Student: The target is a BMC domain-containing protein from Bilophila: MDTLGIVECRTIASGVSLTDAMLKAAPVDLLRAATVCSGWYLIFIAGDRDAVETSVALAAESGRGILGSYVLSNLSPQVLEALKKPSRAEPGDAVAIIEARYSSIGVAAADRAVKHAPVRLIRLVPGEGITGKSYFVLCGTVAAVEAGAEAAREMLGKHLVDAVVLAKPEEALLATLGK

The starting design is a 71-residue minibinder: MLLKKVIIEYRGKRVYSVKLIYDDGTEIVYYVPKGKKLDEDFRFHDSIKAIKEAKENGIEIEVIRHPEENN

The two are predicted to dock like this:
């Protein structure tokens, strides 16, 4: 399981209906289905490439007001796990926060970072609550986090909204970044 | 990571999908939903940019064509 499908629906009702149809069309796991602040619906599924492509193509061809449909393959397991739930930084970790213009490129940049450097991806927010932008949080040693952030910046290019590296973040802040 | 290949898939005259393949094995497919065009939405900006980059830098572009969809 190394493939992620992302579908963005204009209406909540169509999103819910399409989620059901996508799960029935192929053997995929539902990672996330949620409203976005702009009133549209975001669907994340995972599975093998052929299964995910089948489900996402069904949605893209439905005529149900699809805003965007994406398949990302060969993803690190860390990315798929971070989409399911956040995890915690360790005491003493450095962190990087990287914000990207839209969900698919942000997910791809997070994947690039974890493949490039020995970091942990502890949070990946692919559009909920932030109008379709995305952000993610890396943690690890200062050197690892800086390398991961640079790889993400390189991938994102002009789609980078903002990025910061905190070498010695306060523990109270760390406690909030993995929630 | 460097763009390695672009695959553009058509259904008749409609762009159905654009696949971006990177040298680290990452692949991203952008499906163009029925009724939309590649140049109508910011969501396809990377696809358009990648196609332009591939043409300018000699990166492989594969085109796959399928018959028009019957409706």
């Amino acid at each position: 399981m190394d493939t992620l499908g992302i579908v963005e629906c204009r209406t909540i009702a169509s999103g819910v209906s399409l989620t059901d149809a996508m799960l029935k069309a192929a053997p995929v796991d539902l990672l996330r289905a949620a409203t976005v602040c702009s009133g549209w619906y975001l669907i994340f599924i995972a599975g093998d490439r052929d299964a995910v492509e089948t489900s996402v193509a069904l949605a893209a061809e439905s005529g149900r007001g699809i805003l965007g449909s994406y398949v990302l393959s060969n993803l690190s397991p860390q990315v798929l796990e971070a989409l399911k739930k956040p995890s915690r930084a360790e005491p003493g970790d450095a962190v990087a926060i990287i914000e990207a213009r839209y969900s698919s490129i942000g997910v791809a940049a997070a994947d690039r970072a974890v493949k490039h450097a020995p970091v942990r991806l502890i949070r990946l927010v692919p559009g909920e609550g932030i109008t379709g932008k995305s952000y993610f949080v890396l943690c690890g040693t200062v050197a690892a986090v800086e390398a991961g952030a640079e790889a993400a910046r390189e991938m994102l290019g002009k789609h980078l909204v903002d990025a910061v590296v905190l070498a010695k973040p306060e523990e109270a802040l760390l406690a909030t970044l993995g929630k | 990571m460097l763009l390695k290949k672009v695959i553009i898939e058509y259904r008749g005259k409609r762009v159905y999908s654009v696949k971006l393949i990177y040298d680290d094995g990452t692949e991203i497919v952008y499906y163009v939903p029925k009724g939309k065009k590649l140049d109508e939405d910011f969501r396809f900006h990377d696809s358009i940019k990648a196609i332009k980059e591939a043409k300018e830098n000699g990166i492989e572009i594969e085109v796959i064509r399928h018959p028009e969809e019957n409706n």

How does it sit?

Tutor: All structures and binding effects here are computed, not measured. The binder's third strand pairs with a target strand, with E27, V29 and Y31 making backbone hydrogen bonds to target S73, V71 and S69. From the binder's helix, R43 forms a salt bridge with target E8. Each trial is compared with the reference, the best design so far.

Student: Does E27Y make it bind better?

Tutor: No, predicted binding stays about the same. Tyrosine trades a salt bridge with target R49 for packing against it and a hydrogen bond to target E53. The backbone pairing survives, and the exchanges may cancel.

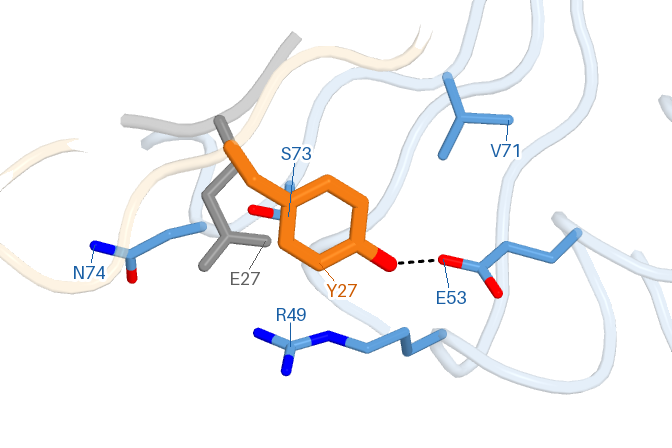
E27Y, with the old side chain gray, the new one orange, and target residues including R49, E53 and S73 blue. Only one of the repeated predictions is pictured each time, with dashes for its possible hydrogen bonds; the text goes by what most predictions agree on, which may be fewer bonds.

Student: Would skipping K34Y mean missing a better binder?

Tutor: No, it is predicted to bind about as well. This loop lysine only grazes target A60 and E61, and tyrosine merely brushes A60.

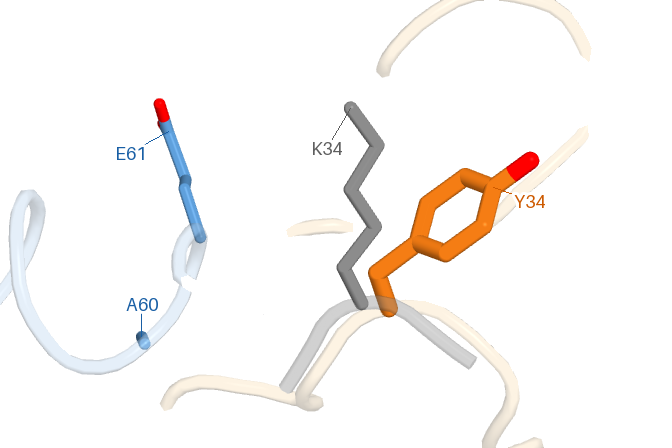
K34Y beside target A60 and E61.

Student: Does T26H/E27V/K36T bind more or less tightly than the reference?

Tutor: Less tightly, by prediction. Valine cannot keep the salt bridge to target R49, and threonine may not reach the target L67 backbone as K36 does. With no reliable pose, though, the cause stays open.

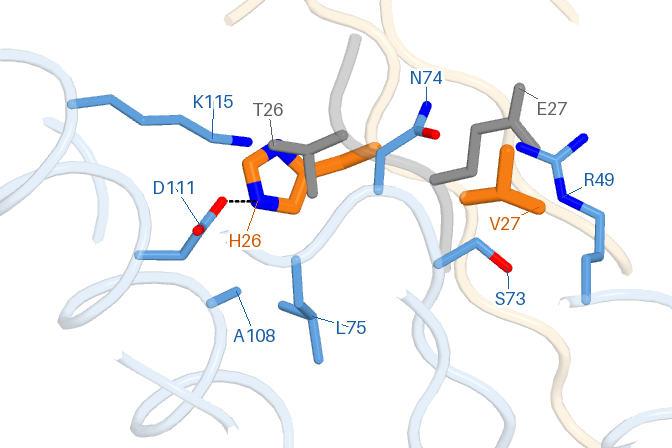
T26H/E27V near target R49, S73 and K115.

Student: Does Y31F improve binding?

Tutor: Yes, predicted binding goes up, making this the reference. The ring still lies against target V56, A57, A60, S69 and V71, and the residue gains a backbone hydrogen bond to S69. This largely nonpolar patch probably suits a ring with no hydroxyl to bury.

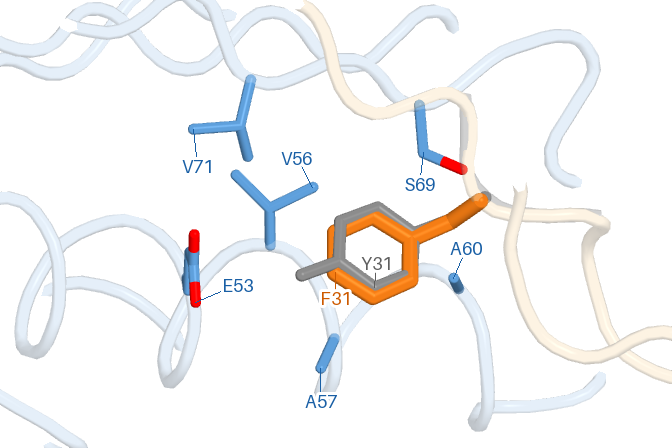
Y31F among target V56, A57, A60, S69 and V71.

Student: Would I miss anything by dropping E27Q/I28Y/D46L?

Tutor: Yes, it is predicted to bind better and becomes the reference. Y28 keeps isoleucine's contact with target L72 and also reaches A108 and M155. Q27 rests against target R49 without the salt bridge. L46 gives up hydrogen bonds to target Y102 and H159 and lightly touches I105 and M155. Added nonpolar contact may help, but this trial cannot apportion credit.

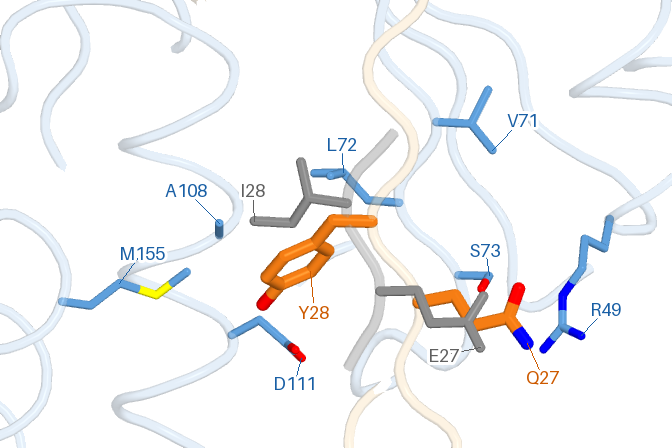
E27Q/I28Y with target R49, L72, A108 and M155.

Student: Is binding stronger or weaker with R14E/Y28F/F31Y?

Tutor: Weaker, as modelled. Position 14 loses its salt bridge to target E61, position 28 no longer reaches target M155, and position 31 regains the hydroxyl disfavored earlier. Any of these could contribute.

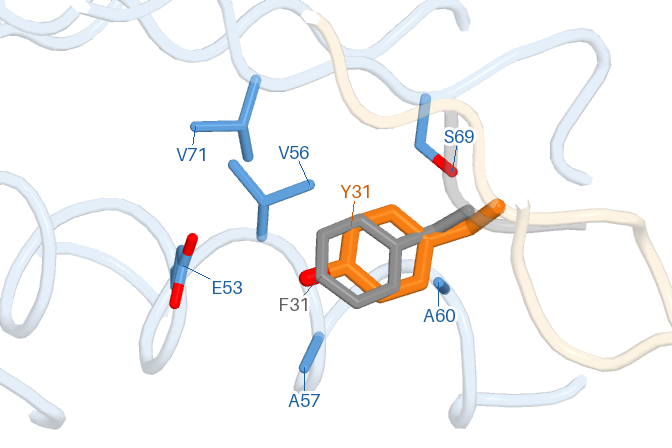
F31Y near target V56, A60 and S69.

Student: Does Y28R help binding?

Tutor: No, predicted binding is far worse. There is no dependable pose to inspect, but a charged side chain plausibly fits poorly where tyrosine meets the nonpolar target residues L72, A108 and M155.

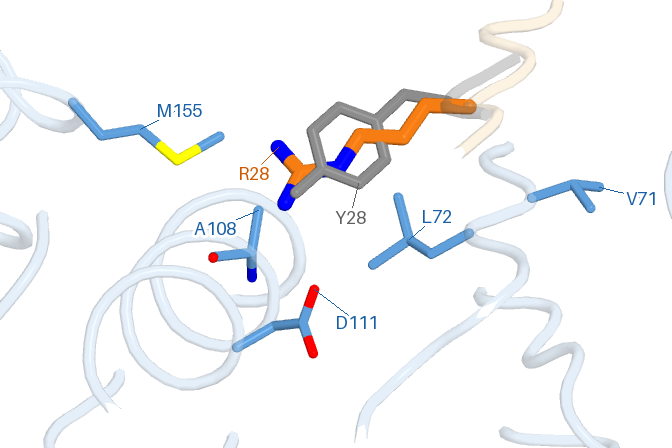
Y28R laid onto the earlier design's pose, near target L72, A108 and M155.

Student: Would leaving out K34W cost me a better binder?

Tutor: No, computed binding declines. The backbone hydrogen bond to target A60 remains, but packing shifts from target E61 to G63. Losing a positive charge near E61 might matter, although K34Y is neutral in the starting design, where that contact is marginal.

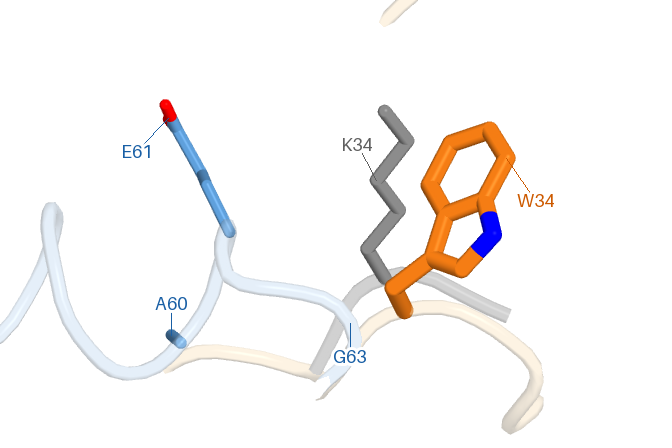
K34W with target A60, E61 and G63.

Student: Does K49T bind more or less tightly?

Tutor: Less tightly, in the prediction. The binder's lysine only skims target E154, and threonine makes no lasting contact. So small a change does not clearly explain the result.

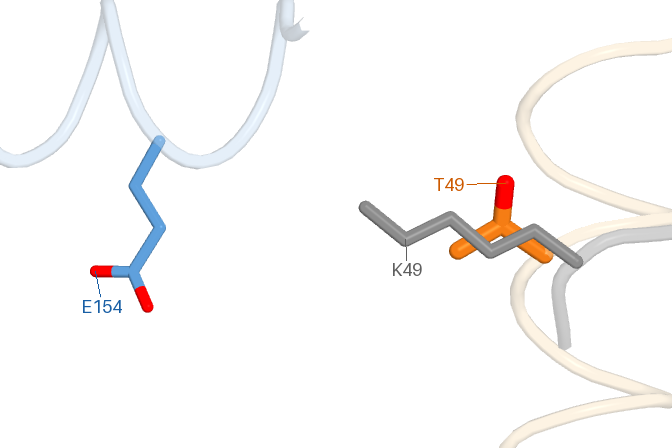
K49T near target E154.

Student: Does G25S/R43E/L46F make a better binder?

Tutor: No, modelled binding is about unchanged. Position 43 loses its salt bridge to target E8 and its packing with L67, Y70 and Y102, while F46 settles against target I105, A108 and M155. S25 stays peripheral. A gain at 46 may offset a loss at 43, but neither is isolated.

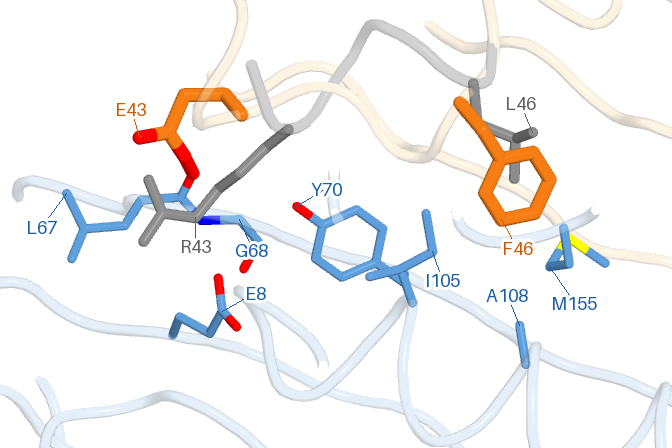
R43E/L46F with target E8, Y70, I105 and M155.

Student: If I drop V15P, am I missing an improvement?

Tutor: No, expected binding is about the same. Neither residue at this second-strand position holds a target contact. Elsewhere, binder F42 loses packing while F44 gains some.

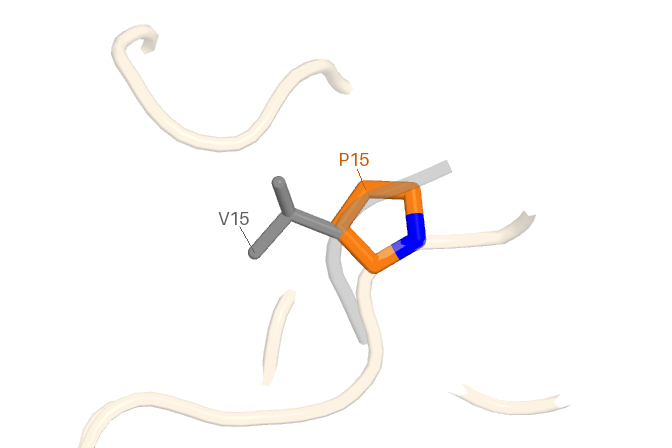
V15P, with no target residue close enough to draw.

Student: Is F31W a stronger or weaker binder than the reference?

Tutor: Weaker, by prediction. Tryptophan covers much the same patch and adds target A60 and Y70, but binder R14, Y28 and P33 lose their contacts with target E61, M155 and I66. The larger ring may nudge the binder out of position.

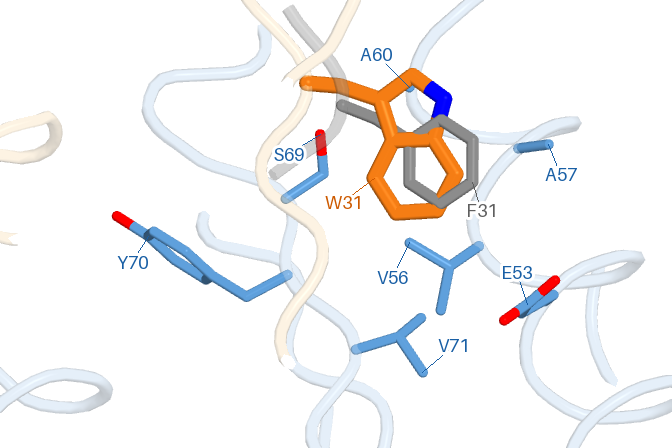
F31W among target V56, A57, A60, Y70 and V71.

Student: Does F31L raise affinity?

Tutor: No, predicted affinity stays about level. Leucine gives up packing with target E53, A57 and V71 but keeps V56 and the backbone bonds to S69. A medium-sized nonpolar side chain seems sufficient.

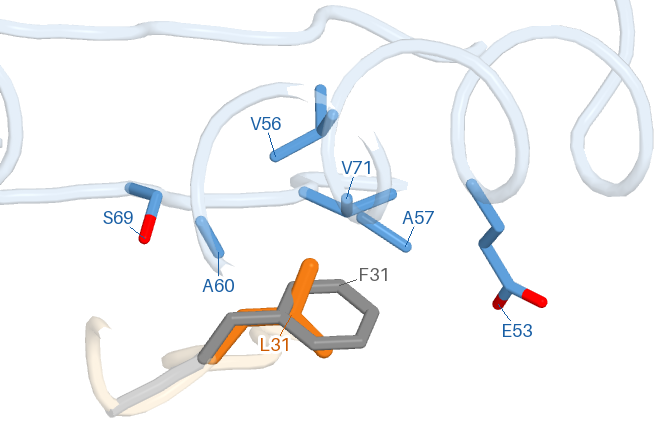
F31L near target V56, S69 and V71.

Student: Would omitting L46D mean overlooking a better binder?

Tutor: No, predicted binding falls. Leucine brushes target I105 and M155, whereas aspartate grazes only I105 and does not recover its original hydrogen bonds. This reversal suggests that D46L contributes to the earlier gain, perhaps by removing a charge from nonpolar surroundings.

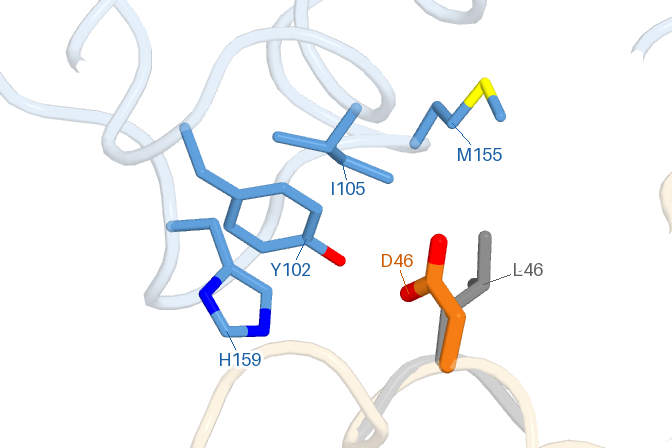
L46D with target Y102, I105, M155 and H159.

Student: Does K19R bind more or less tightly?

Tutor: More tightly, as computed, so it becomes the reference. Arginine keeps lysine's salt bridge with target E53, despite lying near the positive target R49. Its broader charged group may pair better with the glutamate. Binder R43 also gains a backbone hydrogen bond to target Y70.

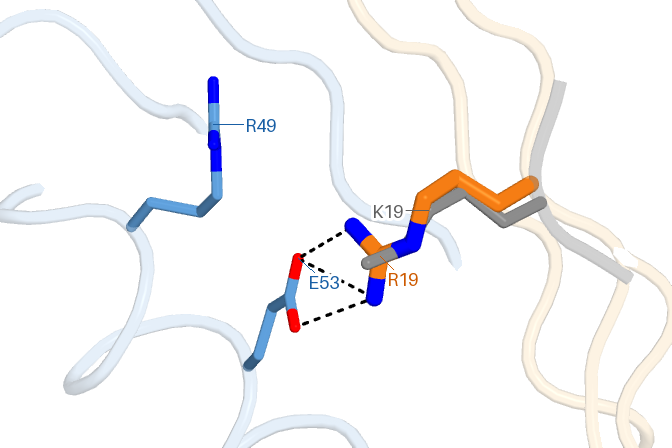
K19R beside target R49 and E53.

Student: Does Y30R strengthen binding?

Tutor: No, it is predicted to bind far worse. Both side chains lie against target Y70, but binder K36, F42 and R43 lose interactions with target L67, R101 and Y70, respectively. The aromatic ring may help hold the neighboring loop and helix in place.

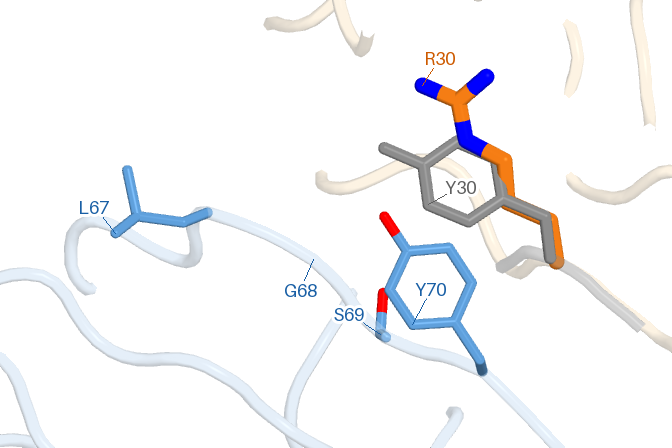
Y30R near target L67, S69 and Y70.

Student: Would I lose a better binder by setting R43G aside?

Tutor: No, modelled binding drops. Glycine forfeits the salt bridge with target E8 and the packing with L67, Y70 and Y102, leaving a faint touch on Y70. Arginine's charge and reach probably both matter, and glycine may also loosen the helix.

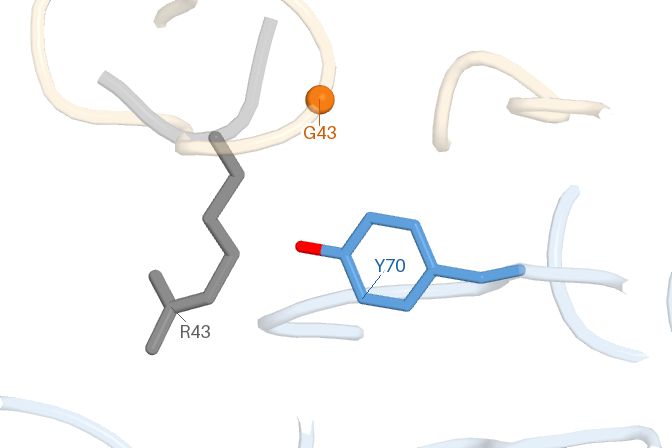
R43G near target Y70, with the old binder laid onto the new pose.

Student: Is binding tighter or looser with K34L/F42Y/E69D?

Tutor: Looser, in the prediction. L34 retains the contacts with target A60 and E61. Y42 still meets target R101 and Y102 but swaps packing against H159 for a backbone hydrogen bond. D69 no longer places a negative charge close to target E61, and binder R43 loses its backbone bond to target Y70. These contacts single out no culprit.

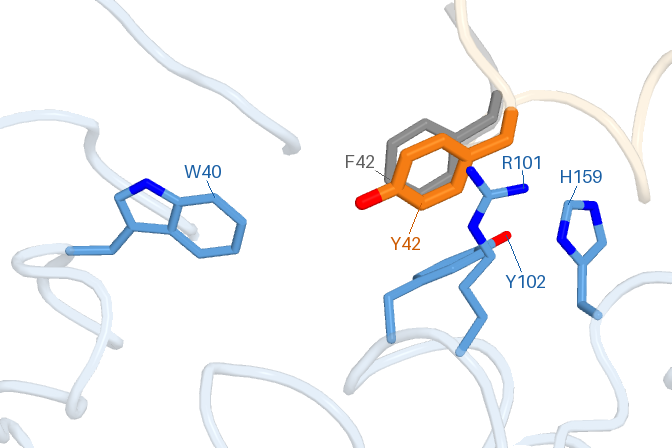
F42Y with target W40, R101, Y102 and H159.

Student: Which design comes out best overall?

Tutor: The one carrying K19R/E27Q/I28Y/Y31F/D46L, which has a confidently modelled interface and is predicted to bind far better than the start: MLLKKVIIEYRGKRVYSVRLIYDDGTQYVYFVPKGKKLDEDFRFHLSIKAIKEAKENGIEIEVIRHPEENN

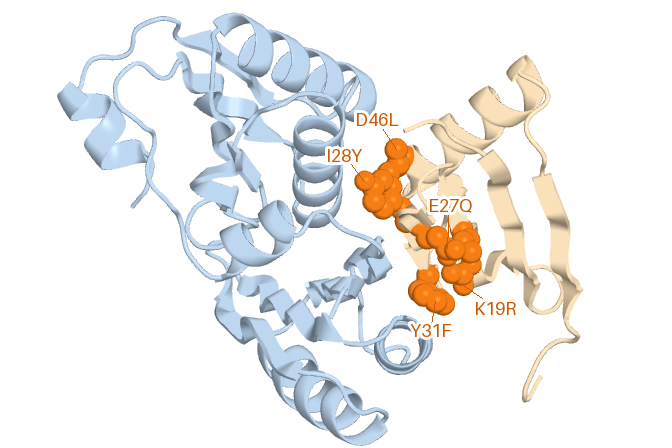
The whole final complex, with the target pale blue, the binder pale orange, and side chains that differ from the start as orange spheres.

Student: So what does this target want from a binder?

Tutor: The predictions favor a strand paired with target S69, V71 and S73, with side chains fitted to the surfaces alongside. On the binder, that means Y28 reaching target L72, A108 and M155, Y30 against target Y70, and phenylalanine or leucine at 31. Position 27 seems more tolerant, provided its backbone stays paired, and position 46 prefers leucine to aspartate.

Around that core, they favor positive side chains facing acidic ones: binder R19 with target E53, R43 with target E8 and, less certainly, R14 with target E61. The binder's lysines at 34 and 49 are also worth keeping. They argue against tyrosine or tryptophan at 31, tryptophan at 34, glycine at 43 and, most strongly, arginine at 28 or 30.